# Fitting an antibody to the charged face of an A/B barrel

A surface crowded with acids and bases is awkward to bind, because each charge removed from water needs a polar partner in return. Such a site, mostly helix with a neighbouring strand, lies on a stress-response A/B barrel domain-containing protein from a Nitrospirota bacterium. All the structures and binding effects described here came from computation rather than experiment.

Target sequence: MIRHIVLFKLKPNITKQEVEGLTKGLNGLKESIKQVRALTVEMDVGGTPSSCDLALDALFDNMADVKTYSESPAHIEIVKMVERLCESRMKIDYQIKDASL

Starting antibody Fv: VH: DVQLQESGPSLVKPSQTLSLTCSVTGDSISTKSWSWIRKFPGNRLEYMGYVSYEGYTVYNPSLKSRISITRDTSKNQYYLDLNSVTTEDTATYYCANLALEYWGQGTLVTVSA VL: DIVLTQSPATLSVTPGNSVSLSCRASQSVSNALHWYQQKSHESPRLLIKFTSSLESGIPSRFSGSGSGTDFTLSINSVETEDFGMYFCQQSSGMPETFGGGTKLEIK

In silico complex, binder last:
């Protein structure tokens, strides 16, 4: 299986409502895109200079499913919101040895 | 600071391909998504499409068979190709980021015989 | 396509007075409505994102309100630098669309 992790850094001065809309939209991808086996979105609690602001953690069967997910209409719409509200994002896709993690 | 600059011909003949370059400074184009917008005479703005940070493209359906947006991350540039132009494609063309926060200065392209 | 209708087409105002510009959508765009200013020979400048969020560096005399299909850009105490074109833009649907614009001019 493939684990897909995205770390987001929010723009300065975005509102609580904007953050809530973003996290709701990101969490909604699990329901909208069947290739997503699991997906969680969580806010950072560390608050250090090296911390990001939130993370998306998702599971897929393979990299072809990650590609299908990335090109899906629901994902395309959320990317627009991400680029309006986030300063940056970083992602990693890696192979999991045990899907029961 | 992110800055965008359009370049290309100011005059294109009907049936030819309109080709424009956007040069980006102050950010890497590989980490963001980048748009093309045009403004017709009479102040009508049209969103043309974008290339994503992952390299896929999304186009306005009205342009779907004629438009191509590509990028060269090594040059920090992205491109517009619009095929089979007519006089109705005469417009000022802008590059911008996906969020439409940063815009180029615009370049007028006239399509005329 | 989601049609955005801006009114009035032209608005004449004496500096120091306040104005409101209207944008109506043909269907709900939720809060995904943004406002731009474009002066002669310049590119568009983002003023307001997501209905009411003031973009960094934009004067506080600009404000936005509304929801769903009816949106307003307000300018309190118009200054001479504010004259130009104003556009609304929706990012709820594809294609993203712009309104026809309101020209703000000196009375």
């Amino acid at each position: 299986m493939i684990r897909h992790i995205v770390l987001f850094k929010l723009k300065p001065n975005i509102t609580k409502q904007e953050v809530e809309g973003l996290t709701k939209g990101l969490n909604g991808l699990k329901e909208s895109i069947k290739q997503v086996r699991a997906l969680t979105v969580e806010m950072d609690v560390g608050g250090t200079p090296s911390s990001c602001d939130l993370a998306l953690d998702a599971l897929f069967d393979n990299m072809a499913d990650v590609k299908t997910y990335s090109e899906s209409p629901a994902h395309i719409e959320i990317v627009k919101m991400v680029e309006r509200l986030c300063e940056s994002r970083m992602k990693i896709d890696y192979q999991i040895k045990d899907a029961s993690l | 600071d992110v800055q965008l600059q359009e370049s290309g011909p100011s005059l294109v003949k009907p049936s030819q391909t309109l080709s424009l370059t956007c040069s980006v400074t102050g950010d890497s184009i590989s980490t963001k998504s980048w748009s093309w917008i045009r403004k017709f005479p009479g102040n009508r703005l049209e969103y043309m499409g974008y290339v994503s940070y992952e390299g896929y493209t999304v186009y306005n359906p009205s342009l779907k068979s004629r438009i191509s947006i590509t990028r060269d991350t090594s040059k920090n540039q992205y491109y517009l190709d619009l095929n089979s132009v007519t006089t109705e494609d005469t417009a000022t063309y802008y590059c911008a980021n996906l969020a439409l926060e940063y815009w180029g200065q615009g370049t007028l392209v006239t399509v005329s015989a | 396509d989601i049609v955005l209708t801006q009114s009035p087409a032209t608005l004449s105002v004496t500096p120091g007075n306040s104005v409101s510009l209207s944008c109506r959508a043909s269907q709900s765009v939720s809060n995904a409505l943004h406002w731009y200013q474009q002066k002669s020979h310049e590119s568009p400048r983002l003023l307001i994102k997501f209905t009411s969020s003031l973009e960094s560096g934009i004067p506080s005399r600009f404000s936005g309100s509304g929801s769903g299909t009816d949106f307003t850009l307000s300018i309190n105490s118009v200054e001479t630098e504010d004259f130009g074109m104003y556009f609304c833009q929706q990012s709820s649907g594809m294609p993203e669309t712009f309104g026809g614009g309101t020209k703000l001019e000196i009375k």

HC and LC mark heavy- and light-chain residues, numbered sequentially along each chain; residues without a prefix belong to the target. Each variant was built on and compared with the template, the best design up to that point.

## The helix around E83 and R84

The first mutation was HC S33D in CDR-H1, where the serine hydrogen-bonded to E83 through both backbone and side chain. The variant was a far poorer predicted binder. No reliable pose emerged, plausibly because aspartate replaced a hydroxyl donor with a negative charge facing another acid.

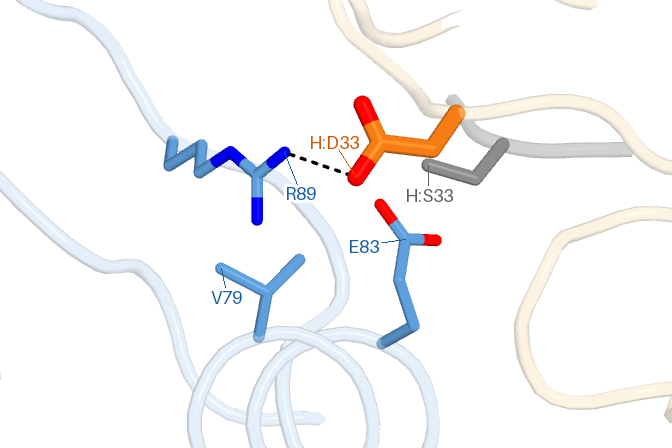
HC S33D near V79, E83 and R89, with the old side chain gray, the new one orange and target residues blue. Here and below, any dashes link polar atoms that lie close in one sampled model; the text counts only contacts that most of the models share.

In HC E101D + LC S91R, the CDR-H3 glutamate had formed a salt bridge with K11, while the CDR-L3 serine had grazed E77 and K80. This pair scored far below the template. The aspartate kept the bridge, but the arginine sat close to R84, making repulsion the likelier culprit.

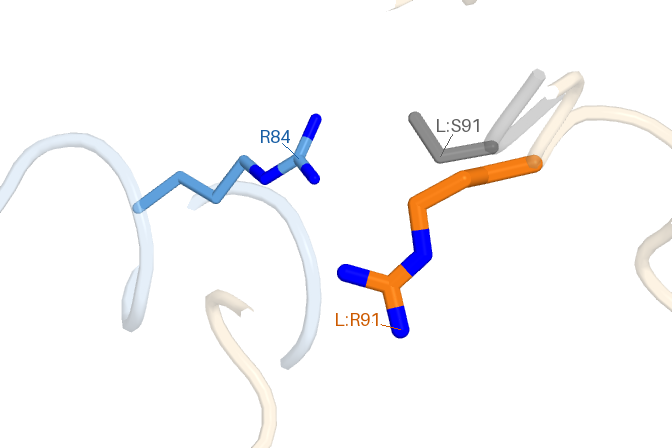
LC S91R beside R84.

HC T31Q + HC L98I + LC S53Q altered a threonine brushing R89, a CDR-H3 leucine resting on V79, K80 and E83, and a serine just reaching E18. Predicted binding was essentially unchanged. In a shifted pose, HC Q31 made a backbone hydrogen bond to R89, HC I98 lay against I76 and K80, and LC Q53 found no lasting partner. Gains and losses may have cancelled, and the template stayed.

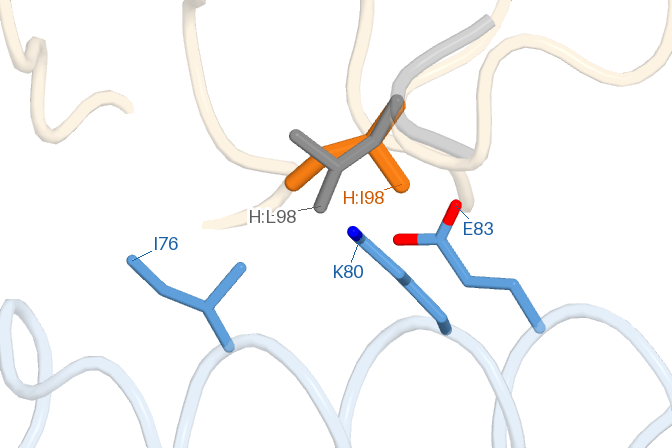
HC L98I with I76, K80 and E83, the old binder superposed on the new pose.

## CDR-H2 and the loops facing K80

HC Y56F + LC S92K changed a CDR-H2 tyrosine lying against E71 and a CDR-L3 serine at the fringe of E77. The predicted effect was positive, and this became the template. The phenylalanine covered S70 as well as E71, while the lysine only skimmed P73. Losing the hydroxyl may have let the ring settle better, though neither mutation was tested alone.

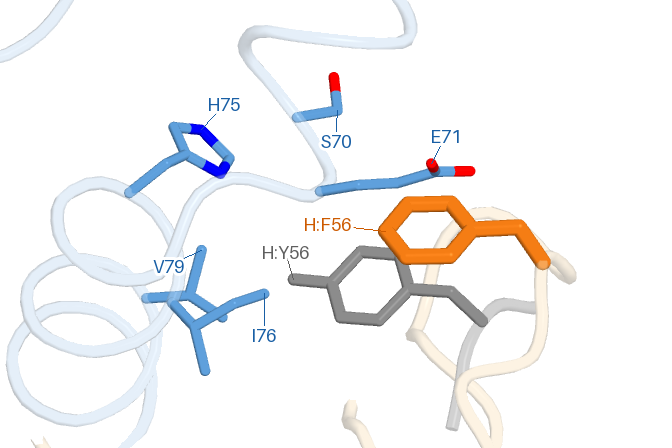
HC Y56F among S70, E71, H75, I76 and V79.

Next came HC Y53G + HC A99R + LC E96V. The tyrosine had leaned on V79 and R89, the alanine on K80, and the glutamate had paired with K80 while lying near the like-charged E77. Together they were predicted to diminish binding severely. No dependable pose remained, and the lost ring, lost salt bridge and added positive charge could each have contributed.

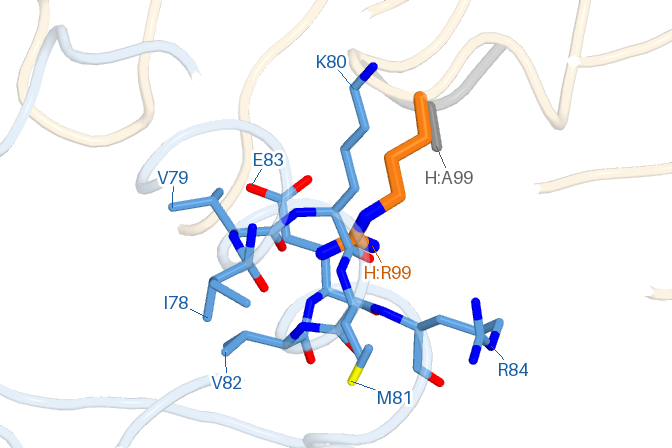
HC A99R against the helix from I78 to R84, the variant superposed on the earlier pose.

LC E96H changed that K80-binding glutamate by itself. It scored far below the template. Histidine made only glancing contact with I76, E77 and K80, suggesting that the salt bridge was worth much more than any relief from repulsion by E77.

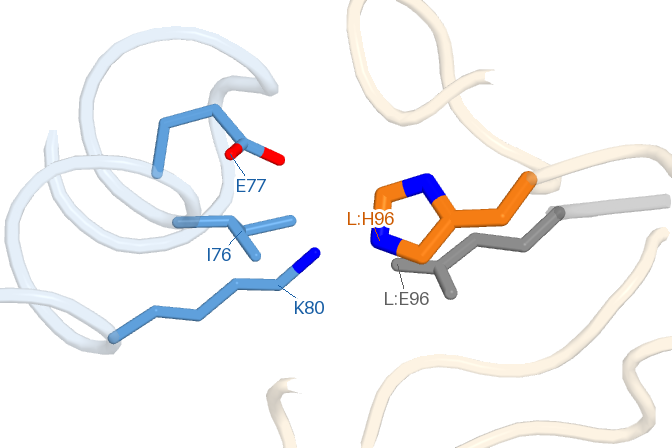
LC E96H near I76, E77 and K80.

HC Y50G removed a CDR-H2 ring that sat against I76, and the result was a poorer predicted binder. Glycine made no persistent contact, and a new contact between HC F56 and K67 did not compensate. Less cover for I76 or a looser loop could explain this.

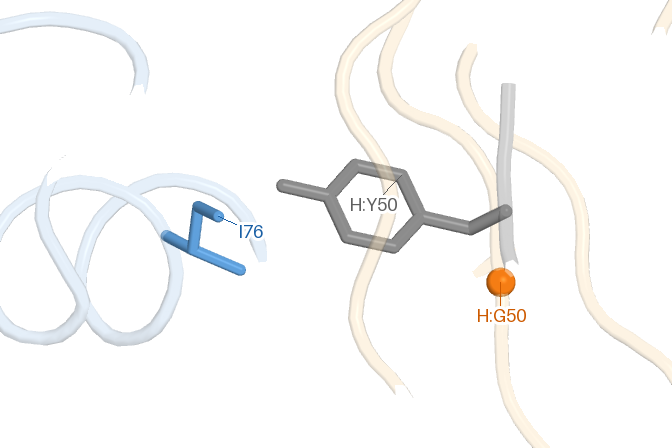
HC Y50G beside I76.

HC A99R was then tried alone, replacing the methyl group that touched K80. The predicted effect was strongly negative. Again no pose could be trusted, so this mutation was sufficient to disrupt the model, probably by forcing a long cation between K80 and R84.

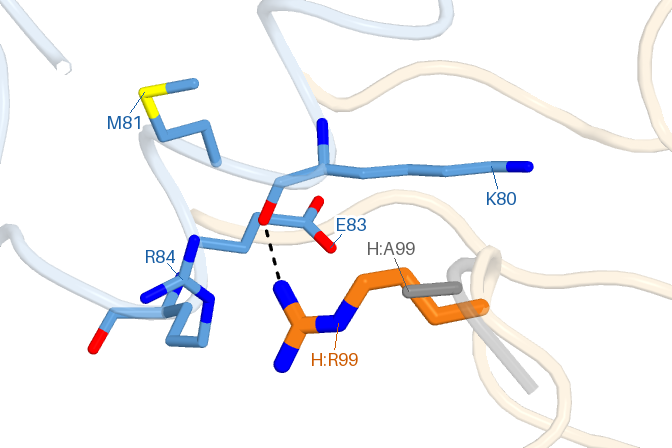
HC A99R with K80, M81, E83 and R84.

## The I76 patch and the flanking lysines

HC E101D + LC M94L + LC E96D involved a glutamate that now only brushed R84, a CDR-L3 methionine with no stable partner, and the glutamate paired with K80. The combination was predicted to boost binding and was carried forward. The pose shifted: HC D101 bridged to K11, LC L94 met I76, and LC D96 held K80 without the close approach to E77. HC K32 and HC A99 also regained hydrogen bonds to E87 and R84, respectively. Shorter acids and a branched hydrophobe appeared to suit this arrangement, but their separate contributions were unresolved.

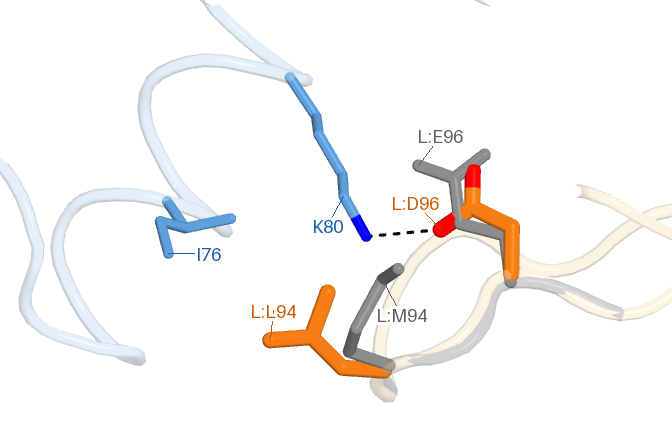
LC E96D and LC M94L with I76 and K80, the old binder superposed on the new pose.

HC F56W + LC L94M enlarged the ring on S70 and E71 and reverted the leucine on I76. The variant scored level with the template, which was retained. Tryptophan only grazed S70 and H75, methionine only grazed K80, and HC Y50 left I76. These thinner contacts did not explain the neutral result.

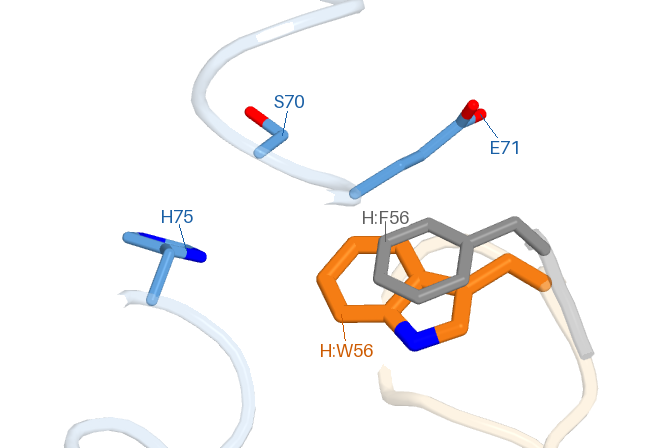
HC F56W near S70, E71 and H75.

In HC Y53H + LC D96F, the tyrosine had covered V79 and R89, and the aspartate had paired with K80. This was a much poorer predicted binder. In an altered pose, histidine stayed against R89 and hydrogen-bonded to it, phenylalanine lay on I76, and HC K32 left E87 to approach the like-charged K11. Losing the acid opposite K80 was a likely cause, consistent with LC E96H, although the histidine may have shared the blame.

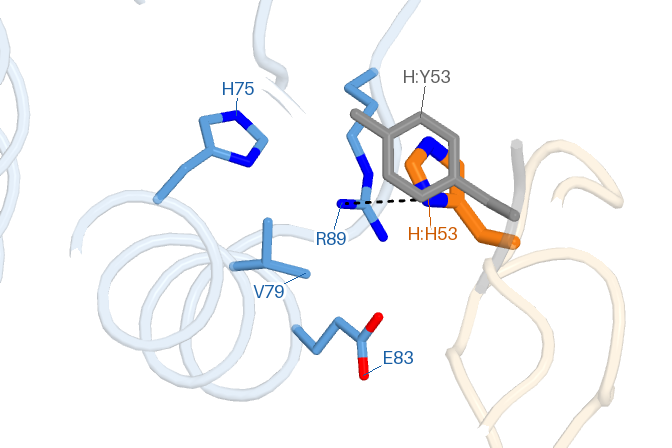
HC Y53H with H75, V79, E83 and R89.

## CDR-L3 and CDR-H3 around R84

LC S91T + LC G93Y replaced a serine lightly touching E77, K80 and R84 and a glycine just reaching K80. The predicted effect was negative. Threonine remained marginal, tyrosine found no regular partner, and LC K92 lost its packing against E77. The extra bulk may have disturbed the loop.

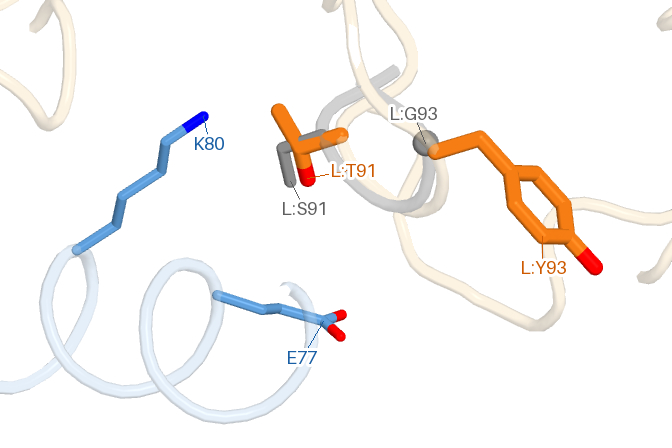
LC S91T and LC G93Y with E77 and K80, the old binder superposed on the new pose.

LC Q89W, at the base of CDR-L3, replaced a glutamine hydrogen-bonded to R84. It was predicted to diminish binding sharply. Tryptophan hardly reached R84, and LC S53 lost its hydrogen bond to E18. The indole probably could not stand in for an amide oxygen accepting a bond from arginine.

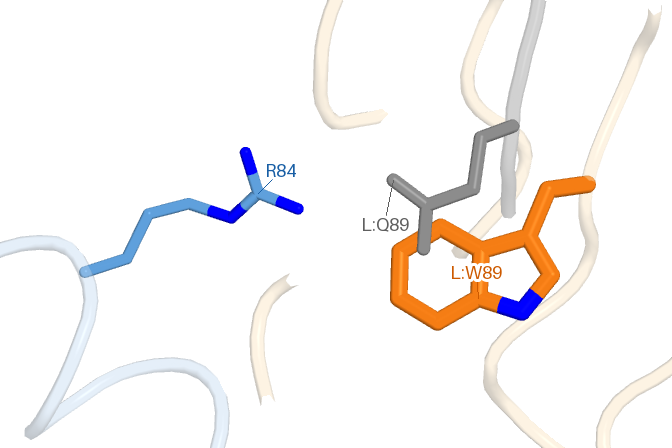
LC Q89W beside R84.

LC P95Q changed a CDR-L3 proline that had no consistent contact with the target. The variant scored above the template and replaced it. Glutamine made no lasting contact either, but the LC G93 backbone gained a hydrogen bond to K80, while HC Y50 lost its contact with I76. Removing proline's constraint may have let the loop turn toward the lysine.

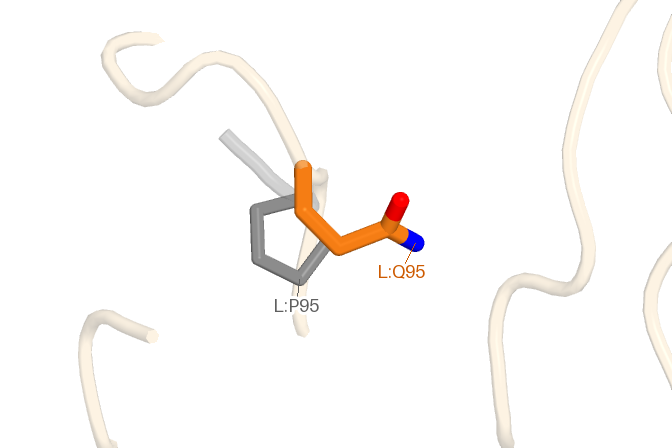
LC P95Q, with no target residue close enough to draw.

HC A99Y + LC S91W changed the alanine that nestled against R84 and hydrogen-bonded to it through the backbone, along with the serine skirting E77, K80 and R84. Their predicted effect was heavily negative. The model gave no credible pose. Crowding seemed likely, since every variant enlarging either position had fared worse.

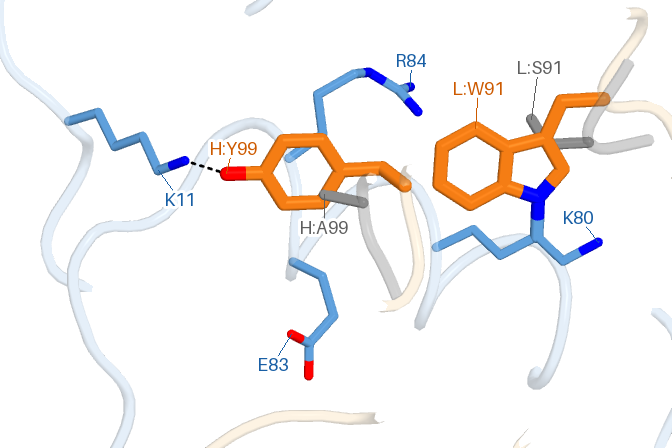
HC A99Y and LC S91W with K11, K80, E83 and R84.

HC D101Y exchanged the aspartate paired with K11 for an aromatic residue. It was a poorer predicted binder. Tyrosine lay against K11 and hydrogen-bonded both to it and to the E83 backbone, yet these contacts apparently did not repay the lost charge pair.

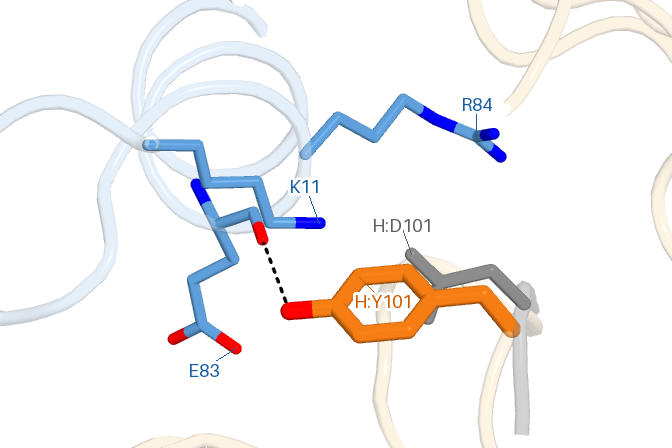
HC D101Y among K11, E83 and R84.

## The resulting interface

The best design carried HC Y56F + HC E101D + LC S92K + LC M94L + LC P95Q + LC E96D. It was a far better predicted binder than the starting antibody, with a confidently modelled interface.

Final Fv: VH: DVQLQESGPSLVKPSQTLSLTCSVTGDSISTKSWSWIRKFPGNRLEYMGYVSYEGFTVYNPSLKSRISITRDTSKNQYYLDLNSVTTEDTATYYCANLALDYWGQGTLVTVSA VL: DIVLTQSPATLSVTPGNSVSLSCRASQSVSNALHWYQQKSHESPRLLIKFTSSLESGIPSRFSGSGSGTDFTLSINSVETEDFGMYFCQQSKGLQDTFGGGTKLEIK

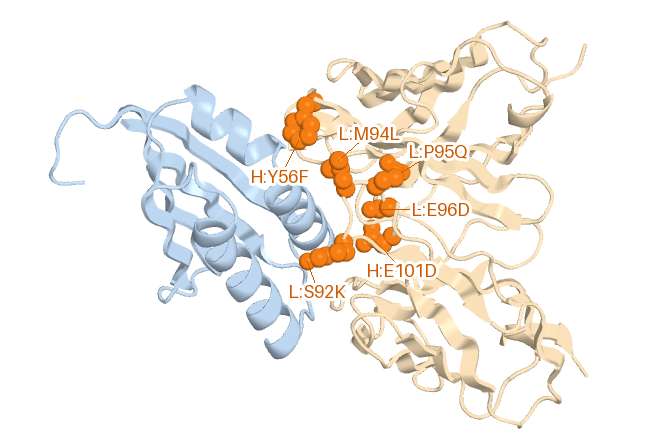
The final complex, with the target pale blue, the binder pale orange and side chains that differ from the start as orange spheres.

The predictions favored acids opposite the target's lysines, with LC D96 facing K80 and HC D101 facing K11. They also favored neutral hydrogen-bonding groups at HC S33 for E83 and LC Q89 for R84. Further salt bridges, whose individual value was untested, joined HC E54 to K91, LC K49 to E18 and LC K92 to E77.

The modelled packing came from HC Y53 on V79 and R89, HC F56 and LC L94 around I76, HC L98 along K80 and E83, and LC F50 over M81, R84 and L85. Glutamine was preferred to proline at LC 95, and tyrosine to glycine at HC 50, although neither preferred residue held a steady contact in the final model.

Above all, the predictions favored keeping HC A99 and LC S91 small. They argued against added bulk or positive charge beside R84, an acid facing E83, and trading the salt bridges to K80 or K11 for aromatic contacts.